# Recognizing a Putative Thioredoxin with a Helical Minibinder

The site on this putative thioredoxin from Alteromonadales posed a problem of mixed chemistry. Nonpolar side chains lay among charged residues and exposed backbone, so a partner had to cover greasy surface without stranding polar groups.

Target sequence: MRKILTMLLLSLSVCVLSACKEEIVAIDKVAPSLAAVDLQGQQVDFHDYPESVKYLFFWSINCGGCLAELPMLEQLSQQYQSTLSIVSINVDTDIVALQTLAKKYGLSFRMLQDQLQITQERYRIIGTPTAFIIDKQGIIREAFQGMMSHAALRDFIETALNKYSNVEIESKDF

Starting binder, 80 residues: DEEDAEEYARFFFRFIKRYFDREEAEEFIDEAERLADDEEAFRRYVERVMSKQGMHVSPGALKRLARPRRFARFLRRLAR

This is the structural model for those sequences.
């Protein structure tokens, strides 16, 4: 009995859950893992932000629309430190240029670089800016391609915080 | 492969819905289908359209659109 049940559970686990859908980037699906490094060369994962809503932001130093959004993202990052984690994925390969620009703009949010383009491929990135709202359980809840005005960006992030920062999806009922 | 093209098209369709009215979306899809057998022209067209909306498109990103005809046909299905 136990051996038959174990084989059935293993068969279901292998065939049903992982075969065709784990690499899909879609609303209401698990966010693909990160394969980018911070400015010190350390890998960062969503496990580092278990209690916040993540704003995952793909950008380039050559992207005018991206640069226009940076000041508002910094302001929101500071305003919502306890509920929002901005995780930026720079798509360029020049780490010195990235460091110089981060200093120029006074950026304090997480700065990752996707030097091998693996994170970009996982997230189906064609252009920048592109952003995702990822909830506390690591599920993609919103996505946006293109630039936003500062007012639109604030509204987008604040709406997401209102929806996803106050909800415990884990079983809390005793 | 075909799954990749459909996933890129599904995600890109959000961009289309955001920035194009119905007629503009149809014009984009028509032109993308017309150019689908010429990958270089297809890539330049997609890059031009996205750049007009203020987006930056890298050469590496456009290579990920490996099946232009499948991408464009799937956009047509989503648009109906």
């Amino acid at each position: 009995m136990r051996k038959i049940l174990t084989m059935l559970l293993l068969s279901l686990s292998v065939c049903v859950l992982s075969a065709c859908k784990e690499e899909i980037v879609a609303i209401d699906k698990v966010a693909p893992s990160l394969a980018a490094v911070d400015l010190q060369g350390q890998q960062v994962d969503f496990h580092d932000y278990p209690e916040s809503v993540k704003y995952l932001f793909f950008w380039s130093i050559n992207c005018g629309g991206c640069l226009a959004e940076l000041p508002m993202l910094e302001q929101l990052s500071q305003q919502y430190q306890s509920t929002l984690s901005i995780v930026s994925i720079n798509v360029d390969t020049d780490i010195v240029a990235l460091q110089t620009l981060a200093k120029k703009y006074g950026l304090s949010f997480r700065m990752l670089q996707d030097q091998l383009q693996i994170t970009q491929e996982r997230y189906r990135i064609i252009g920048t800016p592109t952003a995702f709202i990822i909830d506390k359980q690591g599920i993609i809840r919103e996505a946006f391609q293109g630039m936003m005005s500062h007012a639109a960006l604030r509204d987008f992030i604040e709406t997401a915080l209102n929806k996803y920062s106050n909800v415990e999806i884990e079983s809390k009922d005793f | 492969d075909e799954e990749d093209a459909e996933e890129y098209a599904r995600f890109f369709f959000r961009f289309i819905k955001r920035y194009f009215d119905r007629e503009e979306a149809e014009e984009f899809i028509d032109e993308a289908e017309r150019l689908a057998d010429d990958e270089e022209a297809f890539r330049r067209y997609v890059e031009r359209v996205m750049s007009k909306q203020g987006m930056h498109v890298s050469p590496g990103a456009l290579k990920r659109l490996a099946r232009p005809r499948r991408f464009a046909r799937f956009l047509r299905r989503l648009a109906r």

All structures were computed, as was every verdict on whether binding rose, fell or held; nothing was measured. Each round tested a pair of binder substitutions against the incumbent, the best design so far.

## Helix 1 and the central loop

Round 1, p.Asp4Asn + p.Phe11Lys, was predicted to impair binding. In helix 1, Asn4 reduced a salt bridge with target Arg124 to a hydrogen bond. Lys11 left the phenyl ring's patch on target Thr130, Phe132, Ala143 and Gln145 to lie against Arg124 and Ile126, perhaps bringing like charges too close.

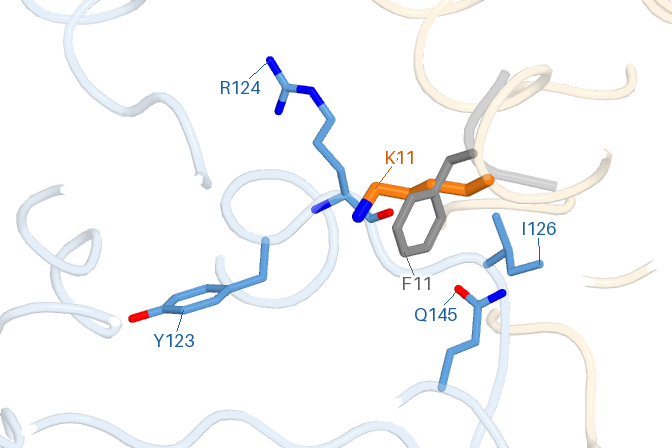
Binder p.Phe11Lys near target Arg124, Ile126 and Gln145, with the old binder laid onto the new pose (old side chain gray, new orange, target blue). Each close-up shows one of several predicted models, with close polar atoms joined by dashes; only those that persist from model to model count as bonds in the text.

In round 2, p.Tyr8Lys + p.Arg14Met made the design far less likely to bind, by the model. Lys8 lost tyrosine's contact with target Ile126 and remained beside the positive Arg124. Met14 touched target Ala143 but could not replace arginine's hydrogen bond to its backbone.

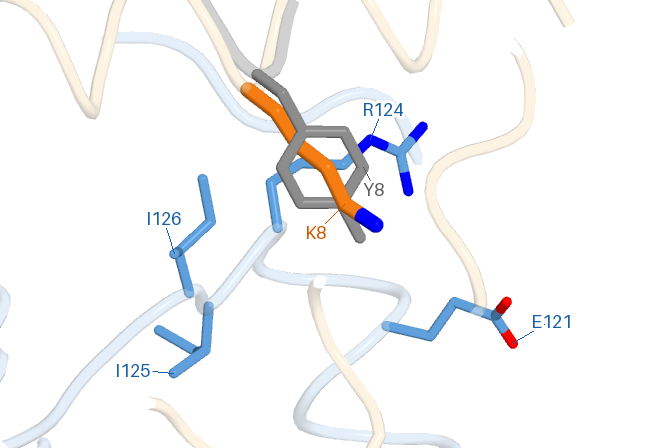
Binder p.Tyr8Lys near target Glu121, Arg124 and Ile126.

Round 3 brought p.Phe11Thr + p.His56Gln, which was predicted to improve binding. The small Thr11 rested on target Ile126 and made a backbone hydrogen bond with Gln145. In the central loop, Gln56 gave up histidine's contacts with target Asn62 and Cys63 but kept the backbone pairing with Thr128. Binder Tyr8 gained a hydrogen bond to target Glu121, and binder Phe15 reached Ile126, suggesting that helix 1 had reseated. Both substitutions were carried forward, their separate contributions unknown.

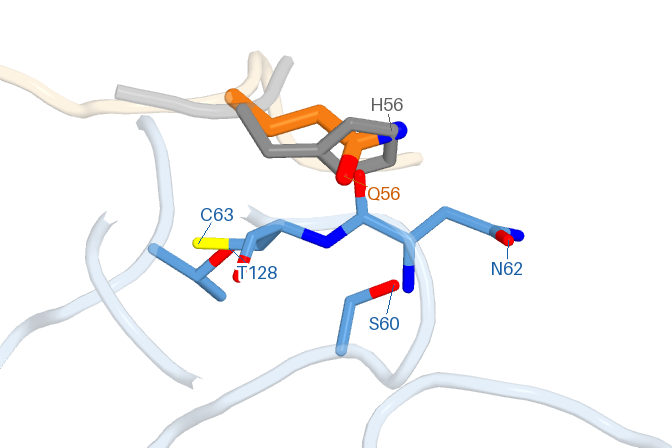
Binder p.His56Gln near target Asn62, Cys63 and Thr128.

## The charged edge at target Glu121

Round 4, p.Tyr8His + p.Lys63Asp, was predicted to impair binding severely. His8 still met target Arg124 but lacked tyrosine's hydrogen bond to Glu121. In helix 4, Asp63 replaced a lysine that had grazed that glutamate, and binder Arg64 lost its salt bridge to it. Acid near acid may have unsettled this edge.

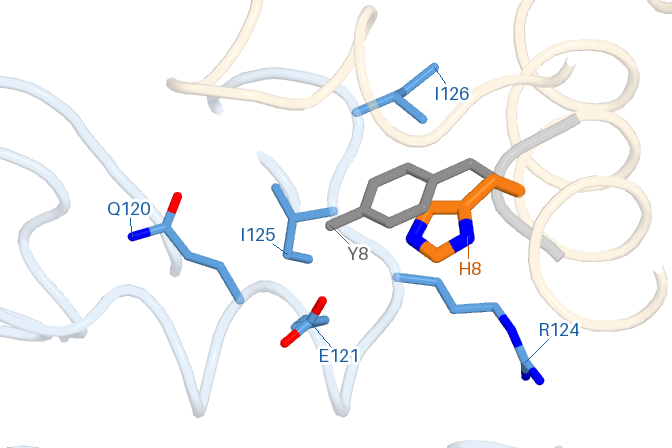
Binder p.Tyr8His near target Glu121, Arg124 and Ile126.

With p.Tyr19His + p.Arg64His, round 5 left predicted binding about level, and the incumbent stayed. His19, in helix 1, preserved the hydrogen bond to the backbone of target Gln145 and added contact with Phe144. His64 surrendered the salt bridge to target Glu121, which was apparently dispensable here.

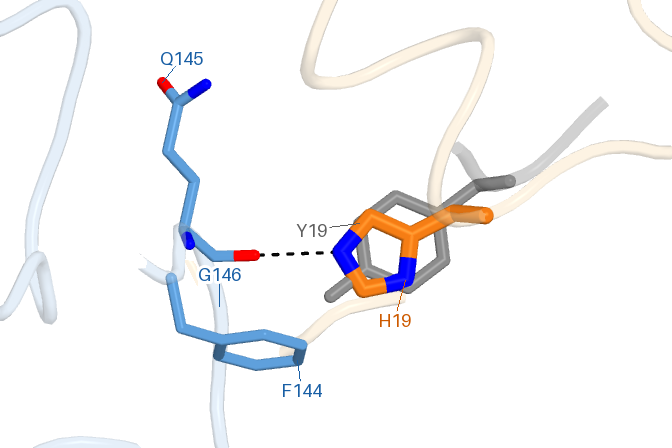
Binder p.Tyr19His near target Phe144 and Gln145.

## The loop and its flanking helices

The round 6 variant, p.Gln53Glu + p.Gln56Tyr, was much less likely to bind, by the model. Glu53, in helix 3, lost the backbone pairing with target Met147. Tyr56 kept its pairing with target Thr128 and spread over Ser60, Asn62 and Cys63, but the extra contact evidently did not compensate.

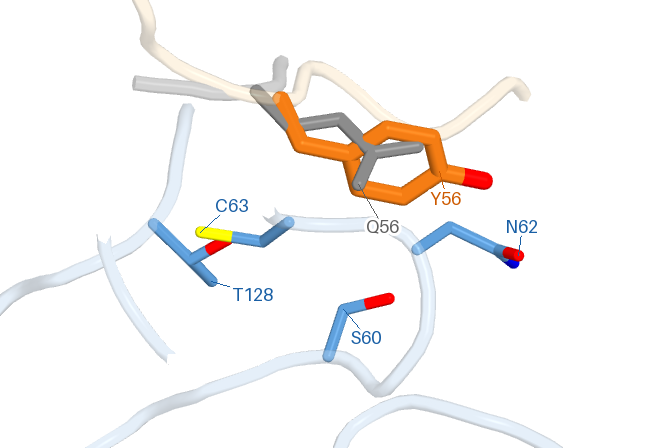
Binder p.Gln56Tyr near target Ser60, Asn62, Cys63 and Thr128.

In round 7, p.Phe15Tyr + p.Met55Leu was predicted to impair binding sharply. Tyr15 moved from target Ile126 to Gln145, and binder Thr11 lost its bond there. Leu55 retained methionine's contacts with target Gly127, Thr128, Gln145 and Gly146, adding Ile126. Either the new hydroxyl or leucine's branching may have fitted poorly.

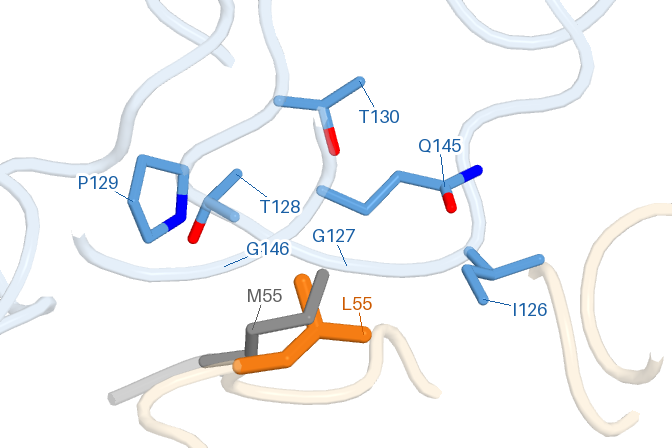
Binder p.Met55Leu near target Ile126, Gly127, Thr128, Gln145 and Gly146.

Round 8, p.Gln53Arg + p.Ala61Ile, made little difference to predicted binding and was set aside. Arg53 maintained the pairing with target Met147 and also bonded to the Gln145 backbone. Ile61, in helix 4, lay on target Ile126 as alanine had, so the added bulk seemed tolerated.

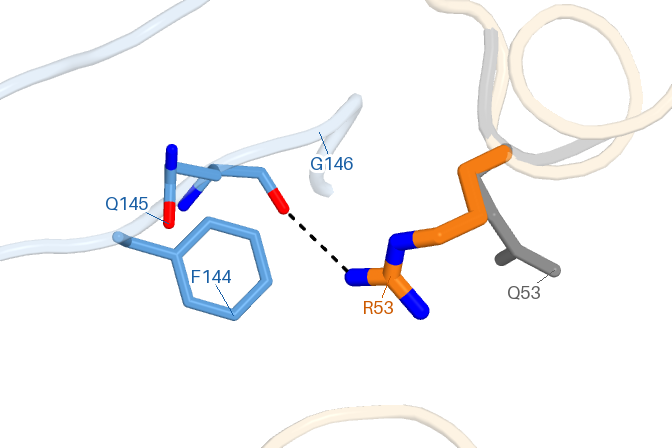
Binder p.Gln53Arg near target Phe144, Gln145 and Gly146.

Nor did p.Arg18Lys + p.Pro59Arg shift predicted binding appreciably in round 9. Lys18, in helix 1, traded contact with target Phe144 for a hydrogen bond to the Ala143 backbone. In helix 4, Arg59 only brushed target Gln117, whereas proline had rested on Gln117 and Gln120.

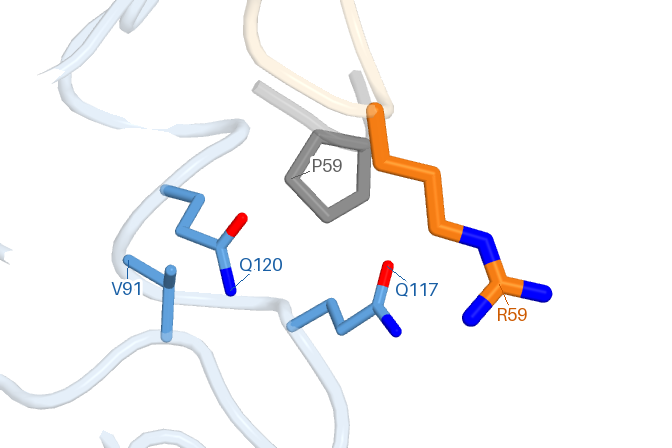
Binder p.Pro59Arg near target Val91, Gln117 and Gln120.

After p.Arg18Gly + p.Gln56Asn in round 10, the design was about as likely to bind, by the model, so the incumbent stood. Gly18 abandoned target Phe144, suggesting that this contact was peripheral. The shorter amide of Asn56 lay by target Cys63 and bonded to the Asn62 backbone, with the Thr128 pairing intact.

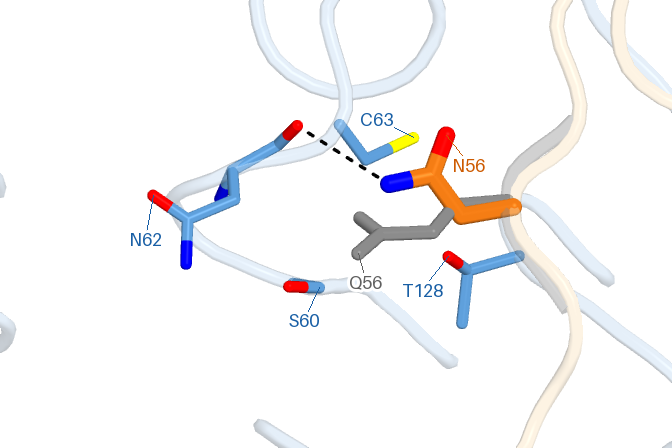
Binder p.Gln56Asn near target Asn62, Cys63 and Thr128.

Round 11, p.Tyr19Phe + p.Gln56Ala, was predicted to impair binding. Lacking a hydroxyl, Phe19 leaned on target Gln145 without bonding to its backbone. Ala56 still paired with target Thr128, leaving the lost bond at position 19 as the more visible suspect.

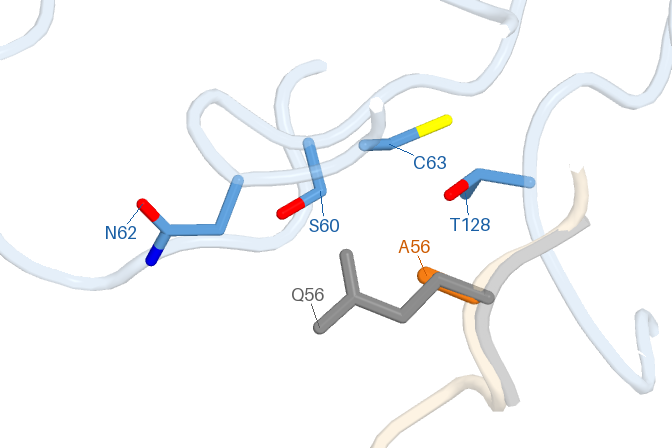
Binder p.Gln56Ala near target Ser60, Asn62 and Thr128.

## The faces of helices 1 and 4

In round 12, p.Phe15His + p.Tyr19Pro left the design far less likely to bind, by the model. No reliable pose emerged, so new contacts could not be read. Histidine put a polar ring where Phe15 had met target Ile126, while proline removed the group that bonded to target Gln145 and may have distorted helix 1.

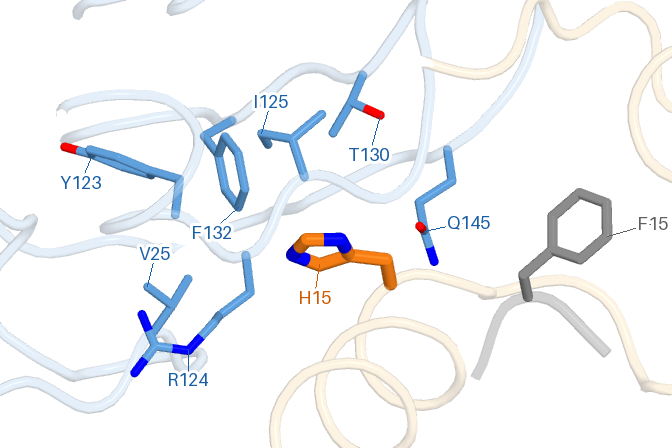
Binder p.Phe15His near target Tyr123, Thr130, Phe132 and Gln145, with the variant laid onto the earlier design's pose.

The round 13 pair, p.Asp4Trp + p.Pro59Thr, was predicted to impair binding greatly. Trp4 lay across target Glu121 and Arg124, forfeiting the salt bridge, and binder Tyr8 lost hold of Glu121. Thr59 scarcely reached target Gln117. Since a similar retreat at position 59 had been tolerated in round 9, the tryptophan seemed the likelier cause.

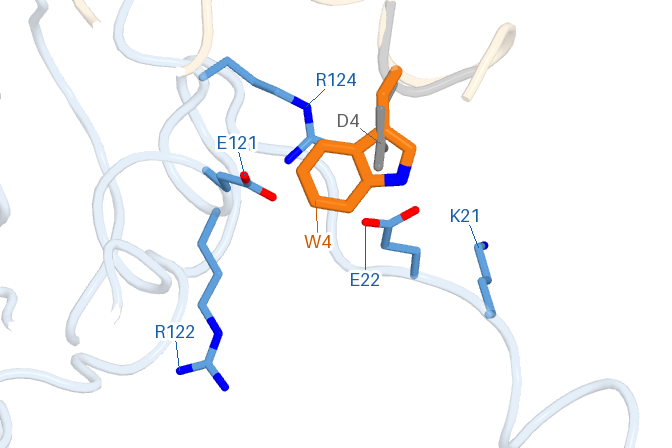
Binder p.Asp4Trp near target Glu121 and Arg124.

Round 14, p.Tyr8His + p.Arg64Tyr, was predicted to improve binding. His8 released target Glu121 and settled on Arg124 and Ile126. Tyr64 replaced arginine's salt bridge with a hydrogen bond and ring contact to Glu121, in effect taking over the old role of Tyr8. Because His8 had also appeared in round 4, its value probably depended on the residues in helix 4. Both substitutions entered the incumbent.

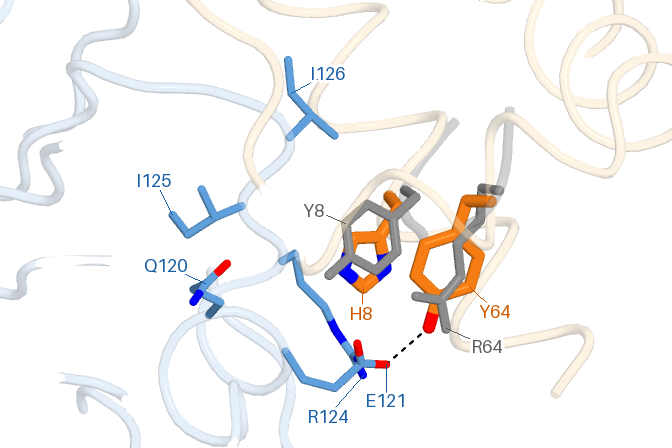
Binder p.Tyr8His + p.Arg64Tyr near target Glu121, Arg124 and Ile126.

## The backbone around target Ile126

In round 15, p.Asp21Ser + p.Ser58Ala left predicted binding essentially unchanged and was not kept. Loop position 21 made no lasting target contact with either residue. Ala58, in the central loop, lost serine's hydrogen bond to the backbone of target Ile125 but still paired with Ile126, which needed no side chain.

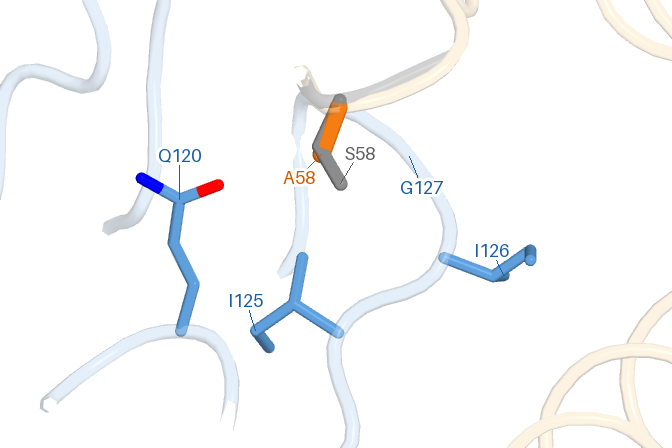
Binder p.Ser58Ala near target Ile125, Ile126 and Gly127.

Round 16, p.Gln53Phe + p.Gly60Ala, made the design less likely to bind, by the model. Phe53 lost the pairing with target Met147, only skimming it and Gly146. Ala60, in helix 4, kept glycine's backbone hydrogen bond with target Gln120 and added contact with Gln117 and Gln120.

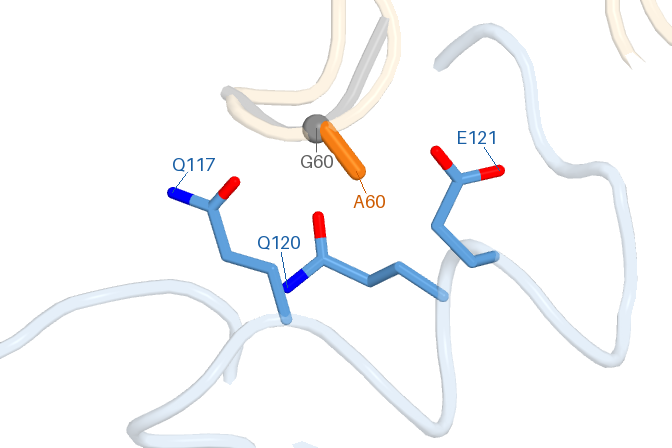
Binder p.Gly60Ala near target Gln117 and Gln120.

For p.Val57Pro + p.Gly60Ala in round 17, predicted binding held roughly steady, and the incumbent remained. Loop residue Pro57, like valine, made only glancing contact with target Ile126 and Gly127. Ala60 kept its bond to target Gln120 and also touched Glu121. Its tolerance here pointed to Phe53 as the previous round's liability.

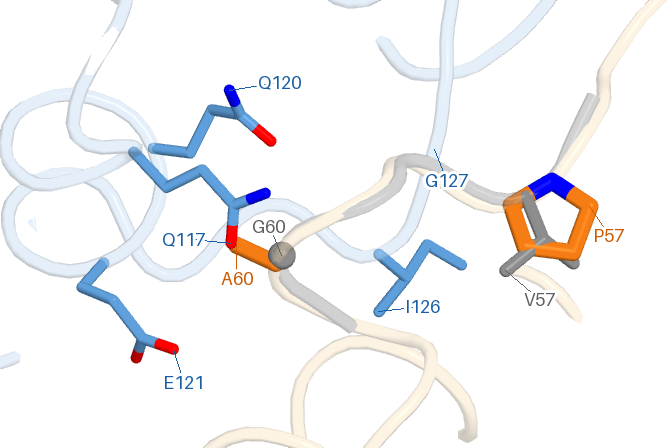
Binder p.Val57Pro + p.Gly60Ala near target Gln120, Glu121, Ile126 and Gly127.

Round 18, p.His8Tyr + p.Met55Asp, was predicted to impair binding drastically, and no dependable pose was found. Met55 had covered target Gly127, Thr128, Pro129, Gln145 and Gly146, where shielding a carboxylate from water would probably be costly. Tyr8, replacing the histidine on target Arg124 and Ile126, had been accommodated earlier, although never alongside binder Tyr64.

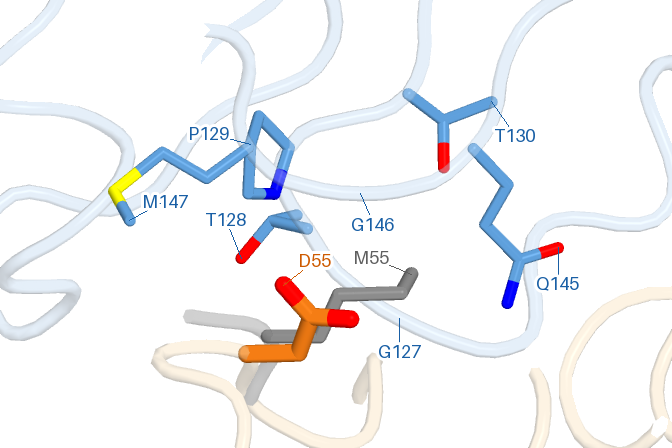
Binder p.Met55Asp near target Gly127, Thr128, Pro129, Gln145 and Gly146.

## The whole interface

The best design was that of round 14, carrying p.Tyr8His + p.Phe11Thr + p.His56Gln + p.Arg64Tyr. By the model, it was far more likely to bind than the starting design, and its interface was predicted with confidence.

Final binder: DEEDAEEHARTFFRFIKRYFDREEAEEFIDEAERLADDEEAFRRYVERVMSKQGMQVSPGALKYLARPRRFARFLRRLAR

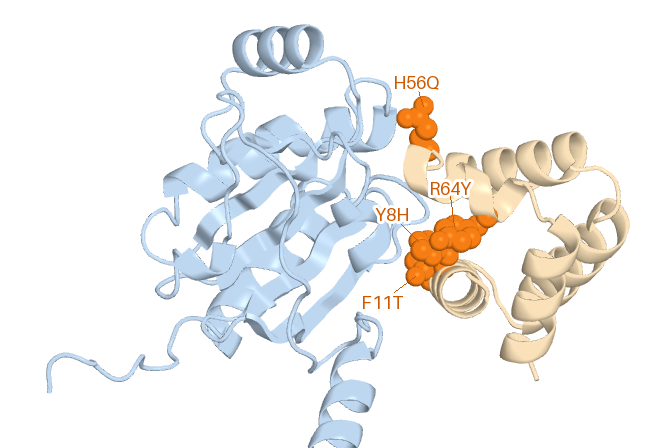
The final complex, with the target pale blue, the binder pale orange and side chains differing from the start as orange spheres.

The predictions favored nonpolar cover for target Ile126, supplied by binder Phe12, Met50 and Ala61, with help from His8 and a small Thr11. They favored backbone pairing from binder positions 53, 56 and 58 to target Met147, Thr128 and Ile126, with glutamine or arginine at 53, an amide at 56, a small residue at 58 and flexible methionine at 55. At the edges, they favored binder Asp4 against target Arg124, binder Lys63 and Tyr64 against Glu121, and binder Phe15 and a hydrogen-bonding ring at 19 against Gln145.

What to avoid was less certain, since substitutions came in pairs. The predictions argued against lysine at binder positions 8 and 11, acids at 53, 55 and 63, polar rings at 15, proline at 19, and bulky aromatics at 4, 53 and 56.